Substitutions in a minibinder against a polymerase beta nucleotidyltransferase domain

The target is a polymerase beta nucleotidyltransferase domain-containing protein from Gammaproteobacteria.

Target sequence: MSATVSQQLAKFLTADPGVRLAILFGSAAGKEPLRVDSDVDIAVARAGPLGAADKLALMDALAGITGRPVDVVDLLTAGEPLRGEILTKGHRLVVRDKALLARLMSRHMCDVADFLPIRNRILEQRRRQANLPQIASTTRNPK

Starting binder sequence: MFEALIRKAQAYKRNPDDLSDDDGPDAIIELFDQFQDMRNNGDASEEEYERFVRAFVGLQRAIRRR

Folding the sequences together gives this model.
């Protein structure tokens, strides 16, 4: 997405004093040109959960800036893996509350730590299958 | 290498008062971002990734106990 549009998004969201964090994520946060049919994804954190009216108002206003449909995600209620994508790969438009951002990062890492044993089993099974050693007994990737 | 970043997180864990002032959130964000940059560059094995995650979680718990 162009730097000019990203700057306009940041300016608009910064002007709203209730916005604690706003993060552009998904394909629009990458360095590559945005595909013609791609929506714009923005995560927003306010003091509390975003109501439906708040989401719709943000989506409408932000679509006016981007010229594209905009999906708004409530960062405070987002779960994994979406929270991880936002925090690790997103482009930060507004960081008004650094303490909140740090707490969300810490929550993400705690969730990663809780999932590590399962993730490691899945990765090990995929690595074995890709290398196809002649293993007579196979443990299928559990689902 | 990734070992230096892990040692930085562990050093803060041992001395959380280095993170207790107004700049504590900045230090947490910096550690997180440096880790993600190094992982994205392929500079961390999966074992090193796990070690950093556990060090980062331990640091967060030490901060909250104060």
């Amino acid at each position: 997405m162009s730097a000019t549009v990203s700057q306009q998004l940041a300016k608009f969201l910064t002007a709203d004093p209730g916005v604690r964090l706003a993060i552009l994520f998904g394909s629009a946060a990458g360095k590559e040109p945005l595909r013609v049919d791609s929506d714009v994804d923005i995560a927003v954190a306010r003091a509390g959960p975003l109501g439906a009216a708040d989401k719709l108002a943000l989506m409408d206003a932000l679509a006016g800036i981007t010229g594209r449909p905009v999906d708004v995600v409530d960062l405070l209620t987002a779960g994994e893996p979406l929270r991880g994508e936002i925090l690790t790969k997103g482009h930060r438009l507004v960081v008004r509350d650094k303490a909140l951002l740090a707490r969300l990062m810490s929550r993400h890492m705690c969730d990663v730590a809780d999932f590590l044993p399962i993730r490691n089993r899945i990765l090990e099974q995929r690595r074995r299958q890709a290398n196809l050693p002649q293993i007579a007994s196979t443990t299928r990737n559990p689902k | 290498m990734f070992e230096a970043l892990i040692r930085k997180a562990q050093a803060y864990k041992r001395n959380p008062d280095d993170l207790s002032d107004d700049d504590g959130p900045d230090a947490i964000i910096e550690l997180f971002d440096q880790f993600q940059d190094m992982r994205n560059n392929g500079d961390a094995s999966e074992e090193e990734y796990e070690r950093f995650v556990r060090a980062f979680v331990g640091l967060q718990r030490a901060i909250r106990r104060r």

All structures and outcomes described here are predictions from a structural model, and none has been verified by measurement.

1. The binder substitutions Asp33Thr and Val53Ile give a predicted affinity about equal to that of the starting binder, the first parent sequence. On helix 2, Asp33 forms a salt bridge with target Arg92, which threonine replaces with a hydrogen bond and side-chain packing. On helix 3, isoleucine meets the same nonpolar target residues as valine: Met109, Val112, Ala113 and Leu116. Each new side chain seems to do the work of the old one, and neither is kept.

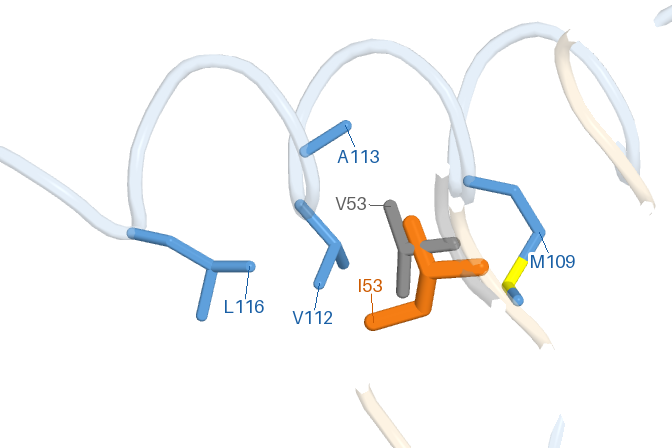
Val53Ile beside target Met109, Val112, Ala113 and Leu116, with the old side chain gray, the new one orange and the target's residues blue. These views use one predicted model apiece and draw its polar contacts as dashes; the text follows the consensus of the predictions, so the two can differ.

2. Together, Gln36Met, Val53Phe and Gln60Lys are predicted to hurt binding. Met36 retains target Thr88 and adds Met109, but Phe53 loses target Val112, and binder Tyr49 and Val57 lose contacts with Val112 and Met109, respectively. Lys60 gives up glutamine's hydrogen bond to target Ser106, lying instead against Cys110 and near the like charge of Arg107. Either the bulky ring or charge repulsion could be responsible, and the parent sequence stands.

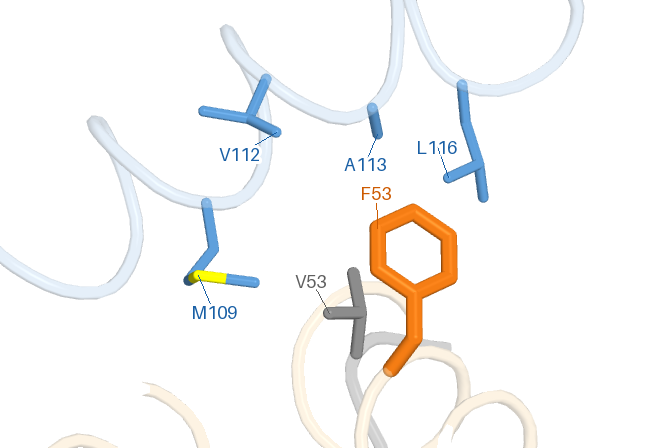
Val53Phe with target Met109, Val112, Ala113 and Leu116.

3. Applied to this binder, Pro25Asp is predicted to be roughly neutral for binding. The proline, on helix 2, rests against target Lys98 and Ala99. Aspartate touches Ala99 and Ala102 instead, and despite its charge forms no salt bridge with the lysine. Hydrogen bonds from binder Glu50 to target Asn120 and from binder Gln60 to target Ser106 also disappear, suggesting that neither is essential. Proline stays.

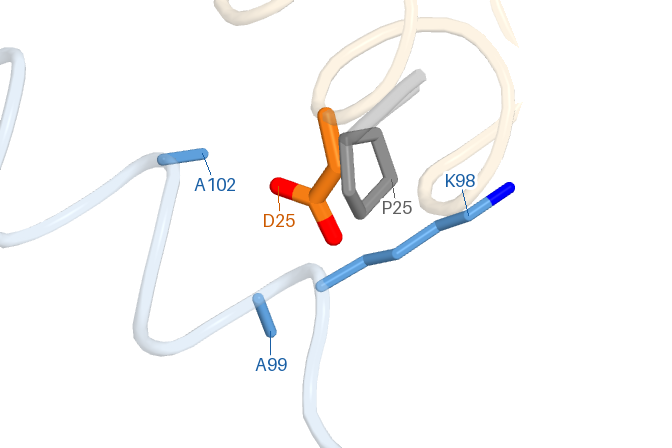
Pro25Asp with target Lys98, Ala99 and Ala102.

4. The Pro16Val variant seemingly has a higher affinity than the parent sequence, as modelled. Position 16 lies in helix 1, and neither residue there makes a lasting contact with the target, so the contacts do not explain the gain. Valine restores a backbone amide hydrogen and allows conformations that proline forbids, which might help the binder's own fold. This design becomes the parent sequence.

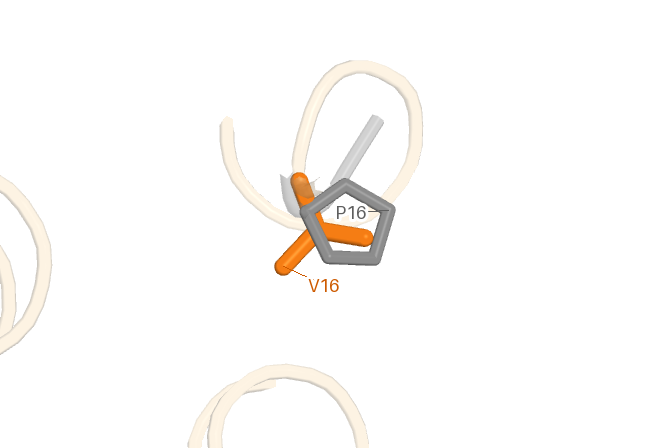
Pro16Val, with no target residue near enough to be drawn.

5. The combination of Ser45Thr and Tyr49Ser is computed to be about neutral for binding. Position 45, in a loop, has no consistent target partner before or after. Tyr49, on helix 3, lies against target Val112 and Leu116, and the short serine reaches neither. That an aromatic ring can be removed at so little apparent cost suggests that these contacts are secondary. Neither substitution is carried forward.

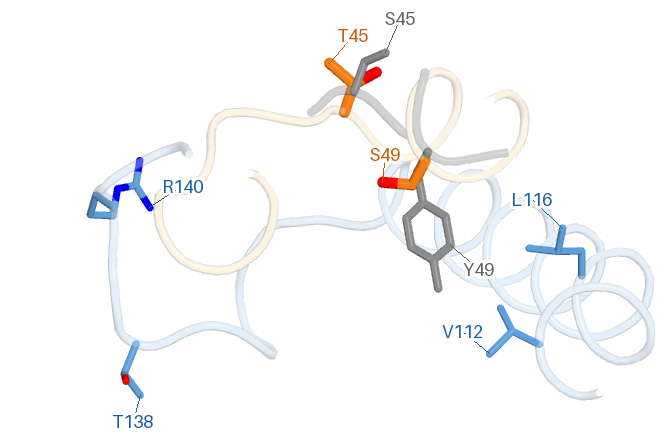
Tyr49Ser and Ser45Thr with target Val112, Leu116, Thr138 and Arg140.

6. Applied together, Phe32Gly, Arg54Lys and Gln60Asn are predicted to be severely detrimental to binding. Phe32, on helix 2, nestles among target Leu87, Thr88, Met105, His108 and Met109, whereas glycine only grazes Met105. Binder Val53 also loses target Val112. The other changes look mild: Lys54 drops arginine's marginal contacts with target Ala113 and Leu116, and Asn60 stays against target Ser106 and adds a hydrogen bond to it. The likeliest cause, though it is not isolated, is the loss of a large nonpolar ring in exchange for a residue that also weakens helices. The parent sequence is retained.

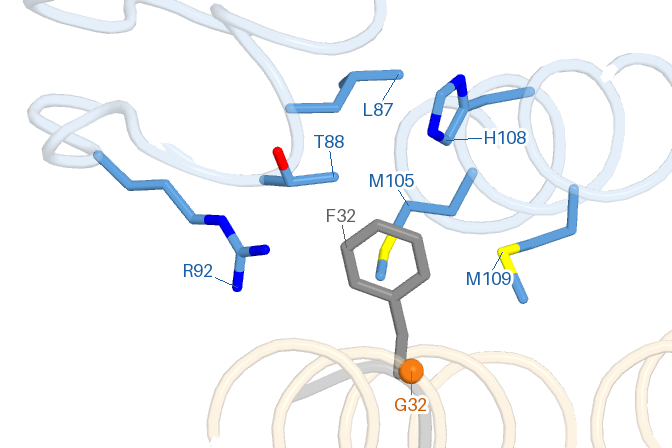
Phe32Gly with target Leu87, Thr88, Arg92, Met105, His108 and Met109.

7. With Asp33Asn and Glu47Lys, the predicted affinity is much the same as that of the parent sequence. Asparagine turns the salt bridge with target Arg92 into a hydrogen bond, as threonine does in design 1, so a neutral polar partner appears sufficient for this arginine. The charge reversal at position 47, on helix 3, neither makes nor breaks a stable target contact. Both substitutions are set aside.

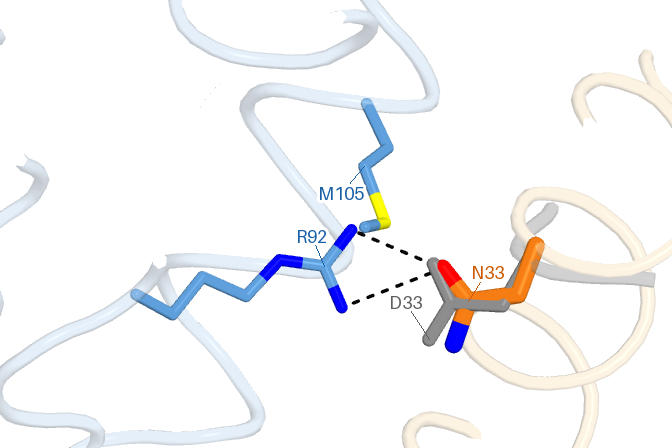
Asp33Asn with target Arg92 and Met105.

8. The paired substitutions Glu50Gln and Gln60Ser are predicted to help binding. In the parent sequence, these helix 3 residues touch target Leu116 and Ser106, respectively, without hydrogen bonding. Gln50 keeps Leu116 and bonds to target Asn120, while Ser60 bonds to Ser106. Elsewhere, binder Ile28 gains target Met105 and binder Glu46 gains Leu123, although Tyr49 loses Leu116 and Phe56 loses Ser106. An amide and a small hydroxyl plausibly suit these neutral polar partners, but the gain cannot be assigned to either alone. Both enter the parent sequence.

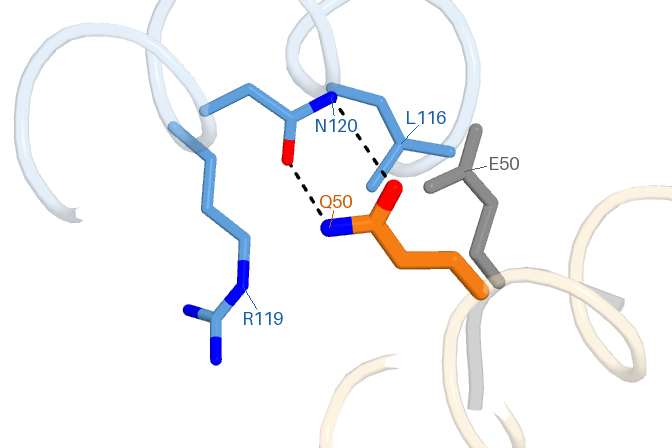
Glu50Gln with target Leu116, Arg119 and Asn120.

9. In this binder, Phe56Tyr is predicted to be essentially neutral for binding. Either ring, on helix 3, lies against target Met109, and the added hydroxyl finds no hydrogen-bonding partner on the target. Binder Ile28 loses its contact with target Met105 at no evident cost. The shared aromatic ring is probably what matters here, and phenylalanine remains.

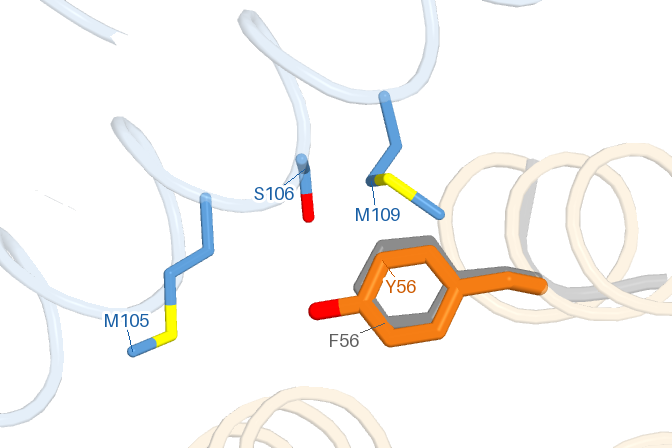
Phe56Tyr with target Met105, Ser106 and Met109.

10. The variant carrying Glu46Val and Ser60Thr seemingly has a lower affinity than the parent sequence, in the model. Glu46, on helix 3, forms a salt bridge with target Arg119 and touches Leu123; valine does neither and merely brushes Asn120. Thr60 still meets target Ser106 but loses the hydrogen bond, and binder Ile28 again loses target Met105. Since design 3 tolerates the loss of a hydrogen bond to Ser106, the missing glutamate is the stronger suspect, although the two effects are not separated. Neither substitution is kept.

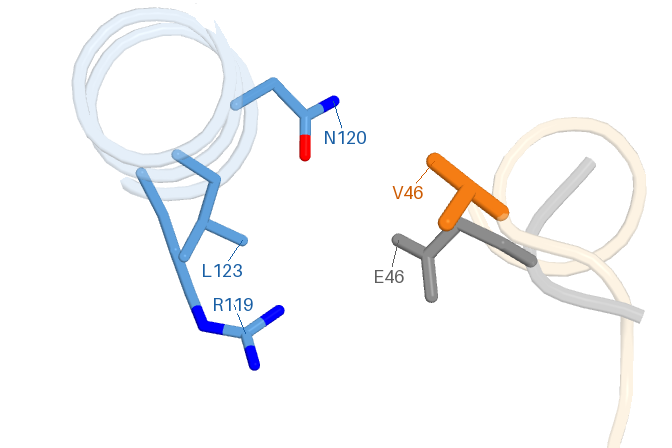
Glu46Val with target Arg119, Asn120 and Leu123.

11. The Glu47Ala substitution is expected to leave binding about unchanged. Although it adjoins Glu46 in the binder, position 47 has no persistent target contact as glutamate or as alanine. Taken with the lysine of design 7, this suggests that its charge matters little to recognition. The parent sequence keeps glutamate.

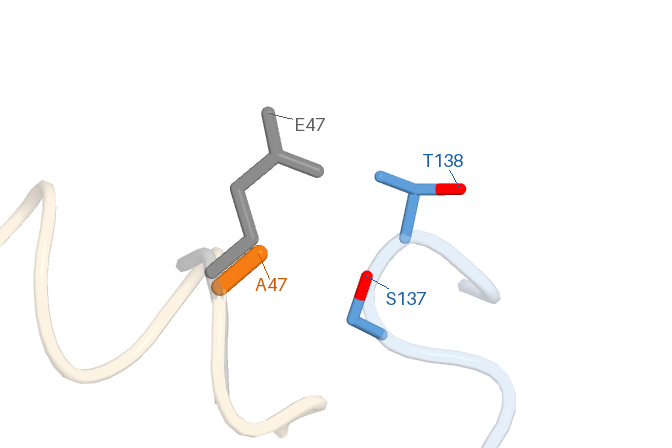
Glu47Ala with target Ser137 and Thr138.

12. Applied together, Pro25Ala, Phe35His and Tyr49Phe are predicted to be beneficial for binding. Ala25 keeps target Lys98 but gives up Ala99, and His35, on helix 2, touches target Met109 as phenylalanine does. Tyr49 lies against target Arg119 in this parent sequence, whereas Phe49 meets Val112, a natural partner for a ring without a hydroxyl. Against this, binder Ile28 loses target Met105, and binder Arg39 comes near the like charge of target Arg119. These mixed shifts do not clearly explain the gain, and no substitution can be credited alone. All three join the parent sequence.

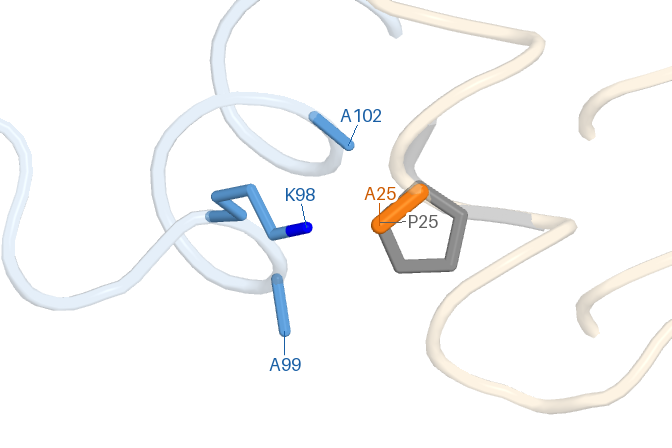
Pro25Ala with target Lys98, Ala99 and Ala102.

13. With Asp33Trp and Phe56Ile, the computed affinity is lower than that of the parent sequence. Tryptophan leans against target Arg92 but supplies neither aspartate's salt bridge nor the hydrogen bond made by threonine or asparagine. Phe56 here spans target Met105 and Met109, while isoleucine reaches only Met109. The loss may reflect the missing polar partner for the arginine, the missing ring at position 56, or both. The parent sequence is unchanged.

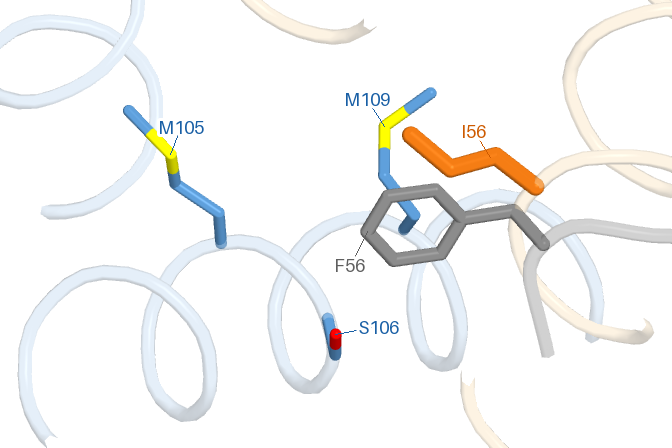
Phe56Ile with target Met105, Ser106 and Met109.

14. The combination of Ile28Leu, Phe49Tyr and Phe56Tyr is predicted to be about neutral for binding. Leucine, on helix 2, meets target Ala102 just as isoleucine does. Tyr49 has only glancing contact with target Val112 and Arg119, and Tyr56 keeps target Met109 but not Met105. The outcome cautions against attributing the gain in design 12 to Phe49 alone, or the loss in design 13 to the Met105 contact alone. None of the three is adopted.

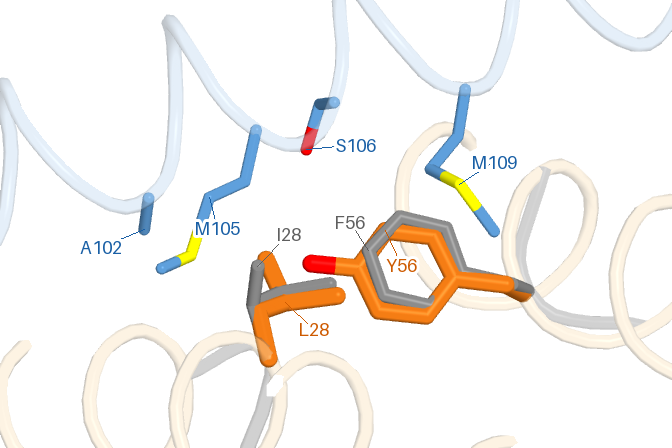
Phe56Tyr and Ile28Leu with target Ala102, Met105, Ser106 and Met109.

15. Applied to this binder, Ile29Val is predicted to make little difference to binding. Valine is shorter by a methylene group, yet from helix 2 it reaches the same target residues: Lys98, Leu101, Ala102 and Met105. A branched aliphatic side chain of either size appears to cover this largely nonpolar patch. Isoleucine is retained.

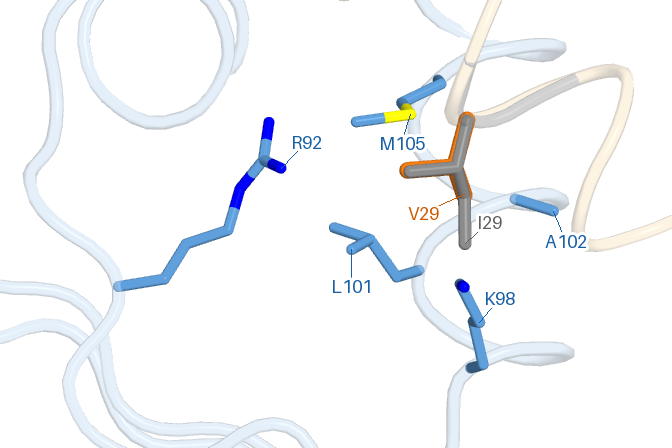
Ile29Val with target Arg92, Lys98, Leu101, Ala102 and Met105.

16. The Ile28Trp variant seemingly has a far lower affinity than the parent sequence, according to the model. Tryptophan still touches target Ala102, and binder Phe56 even gains target Ser106, so the contacts alone do not account for the loss. Because leucine is tolerated here, size is a reasonable explanation: the indole may be too large to let the binder's helices sit well against each other or against the target. The substitution is discarded.

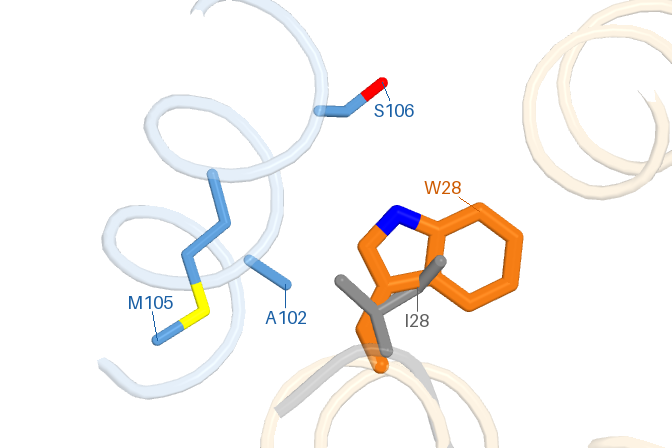
Ile28Trp with target Ala102, Met105 and Ser106.

17. The Arg54Val substitution is predicted to be about neutral for binding. Neither side chain at this helix 3 position holds a contact with the target, which probably explains why both charge and length can change with little effect. The parent sequence keeps arginine.

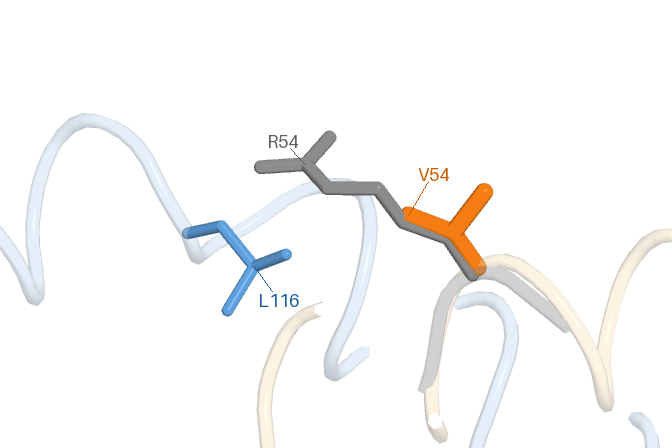
Arg54Val with target Leu116.

The best binder overall is design 12, which carries Pro16Val, Pro25Ala, Phe35His, Tyr49Phe, Glu50Gln and Gln60Ser. It is predicted to bind far better than the starting binder, and its interface is modelled with confidence.

Final binder sequence: MFEALIRKAQAYKRNVDDLSDDDGADAIIELFDQHQDMRNNGDASEEEFQRFVRAFVGLSRAIRRR

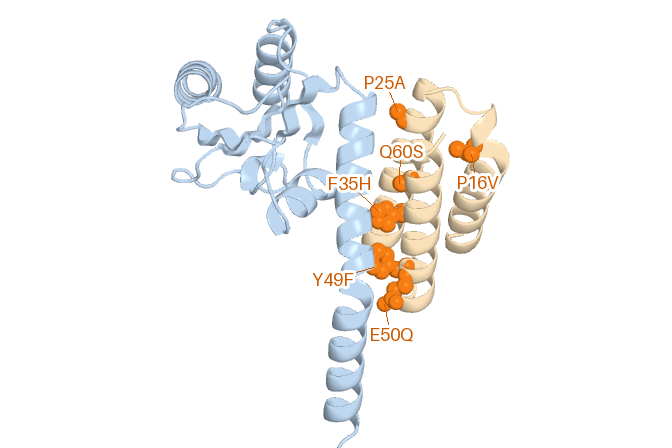
The whole final complex, with the target pale blue, the binder pale orange and the side chains that differ from the start as orange spheres.

Against this target, the predictions favor a nonpolar surface on binder helices 2 and 3, centered on target Met105 and Met109. Binder Phe32 appears to be the main anchor, supported by Phe52, Val57, His35 and an aromatic ring at position 56. Medium-sized aliphatic residues suit position 28 (isoleucine or leucine) against target Ala102, position 29 (isoleucine or valine) against Leu101 and Met105, and position 53 (valine or isoleucine) against Val112, Ala113 and Leu116.

Around this core, the predictions favor acidic or polar partners: binder Asp26 for target Lys98, an aspartate or small hydrogen-bonding residue at position 33 for Arg92, Glu46 for Arg119, Gln50 for Asn120 and Ser60 for Ser106. Valine is preferred to proline at binder position 16, away from the interface, while positions 47 and 54 appear permissive. The clearest thing to avoid is tryptophan at position 28. On evidence from combined substitutions, the predictions also argue against stripping the ring from position 32 or 56, placing a bulky aromatic at 33 or 53, removing the acid at 46, and putting a positive charge at 60, close to target Arg107.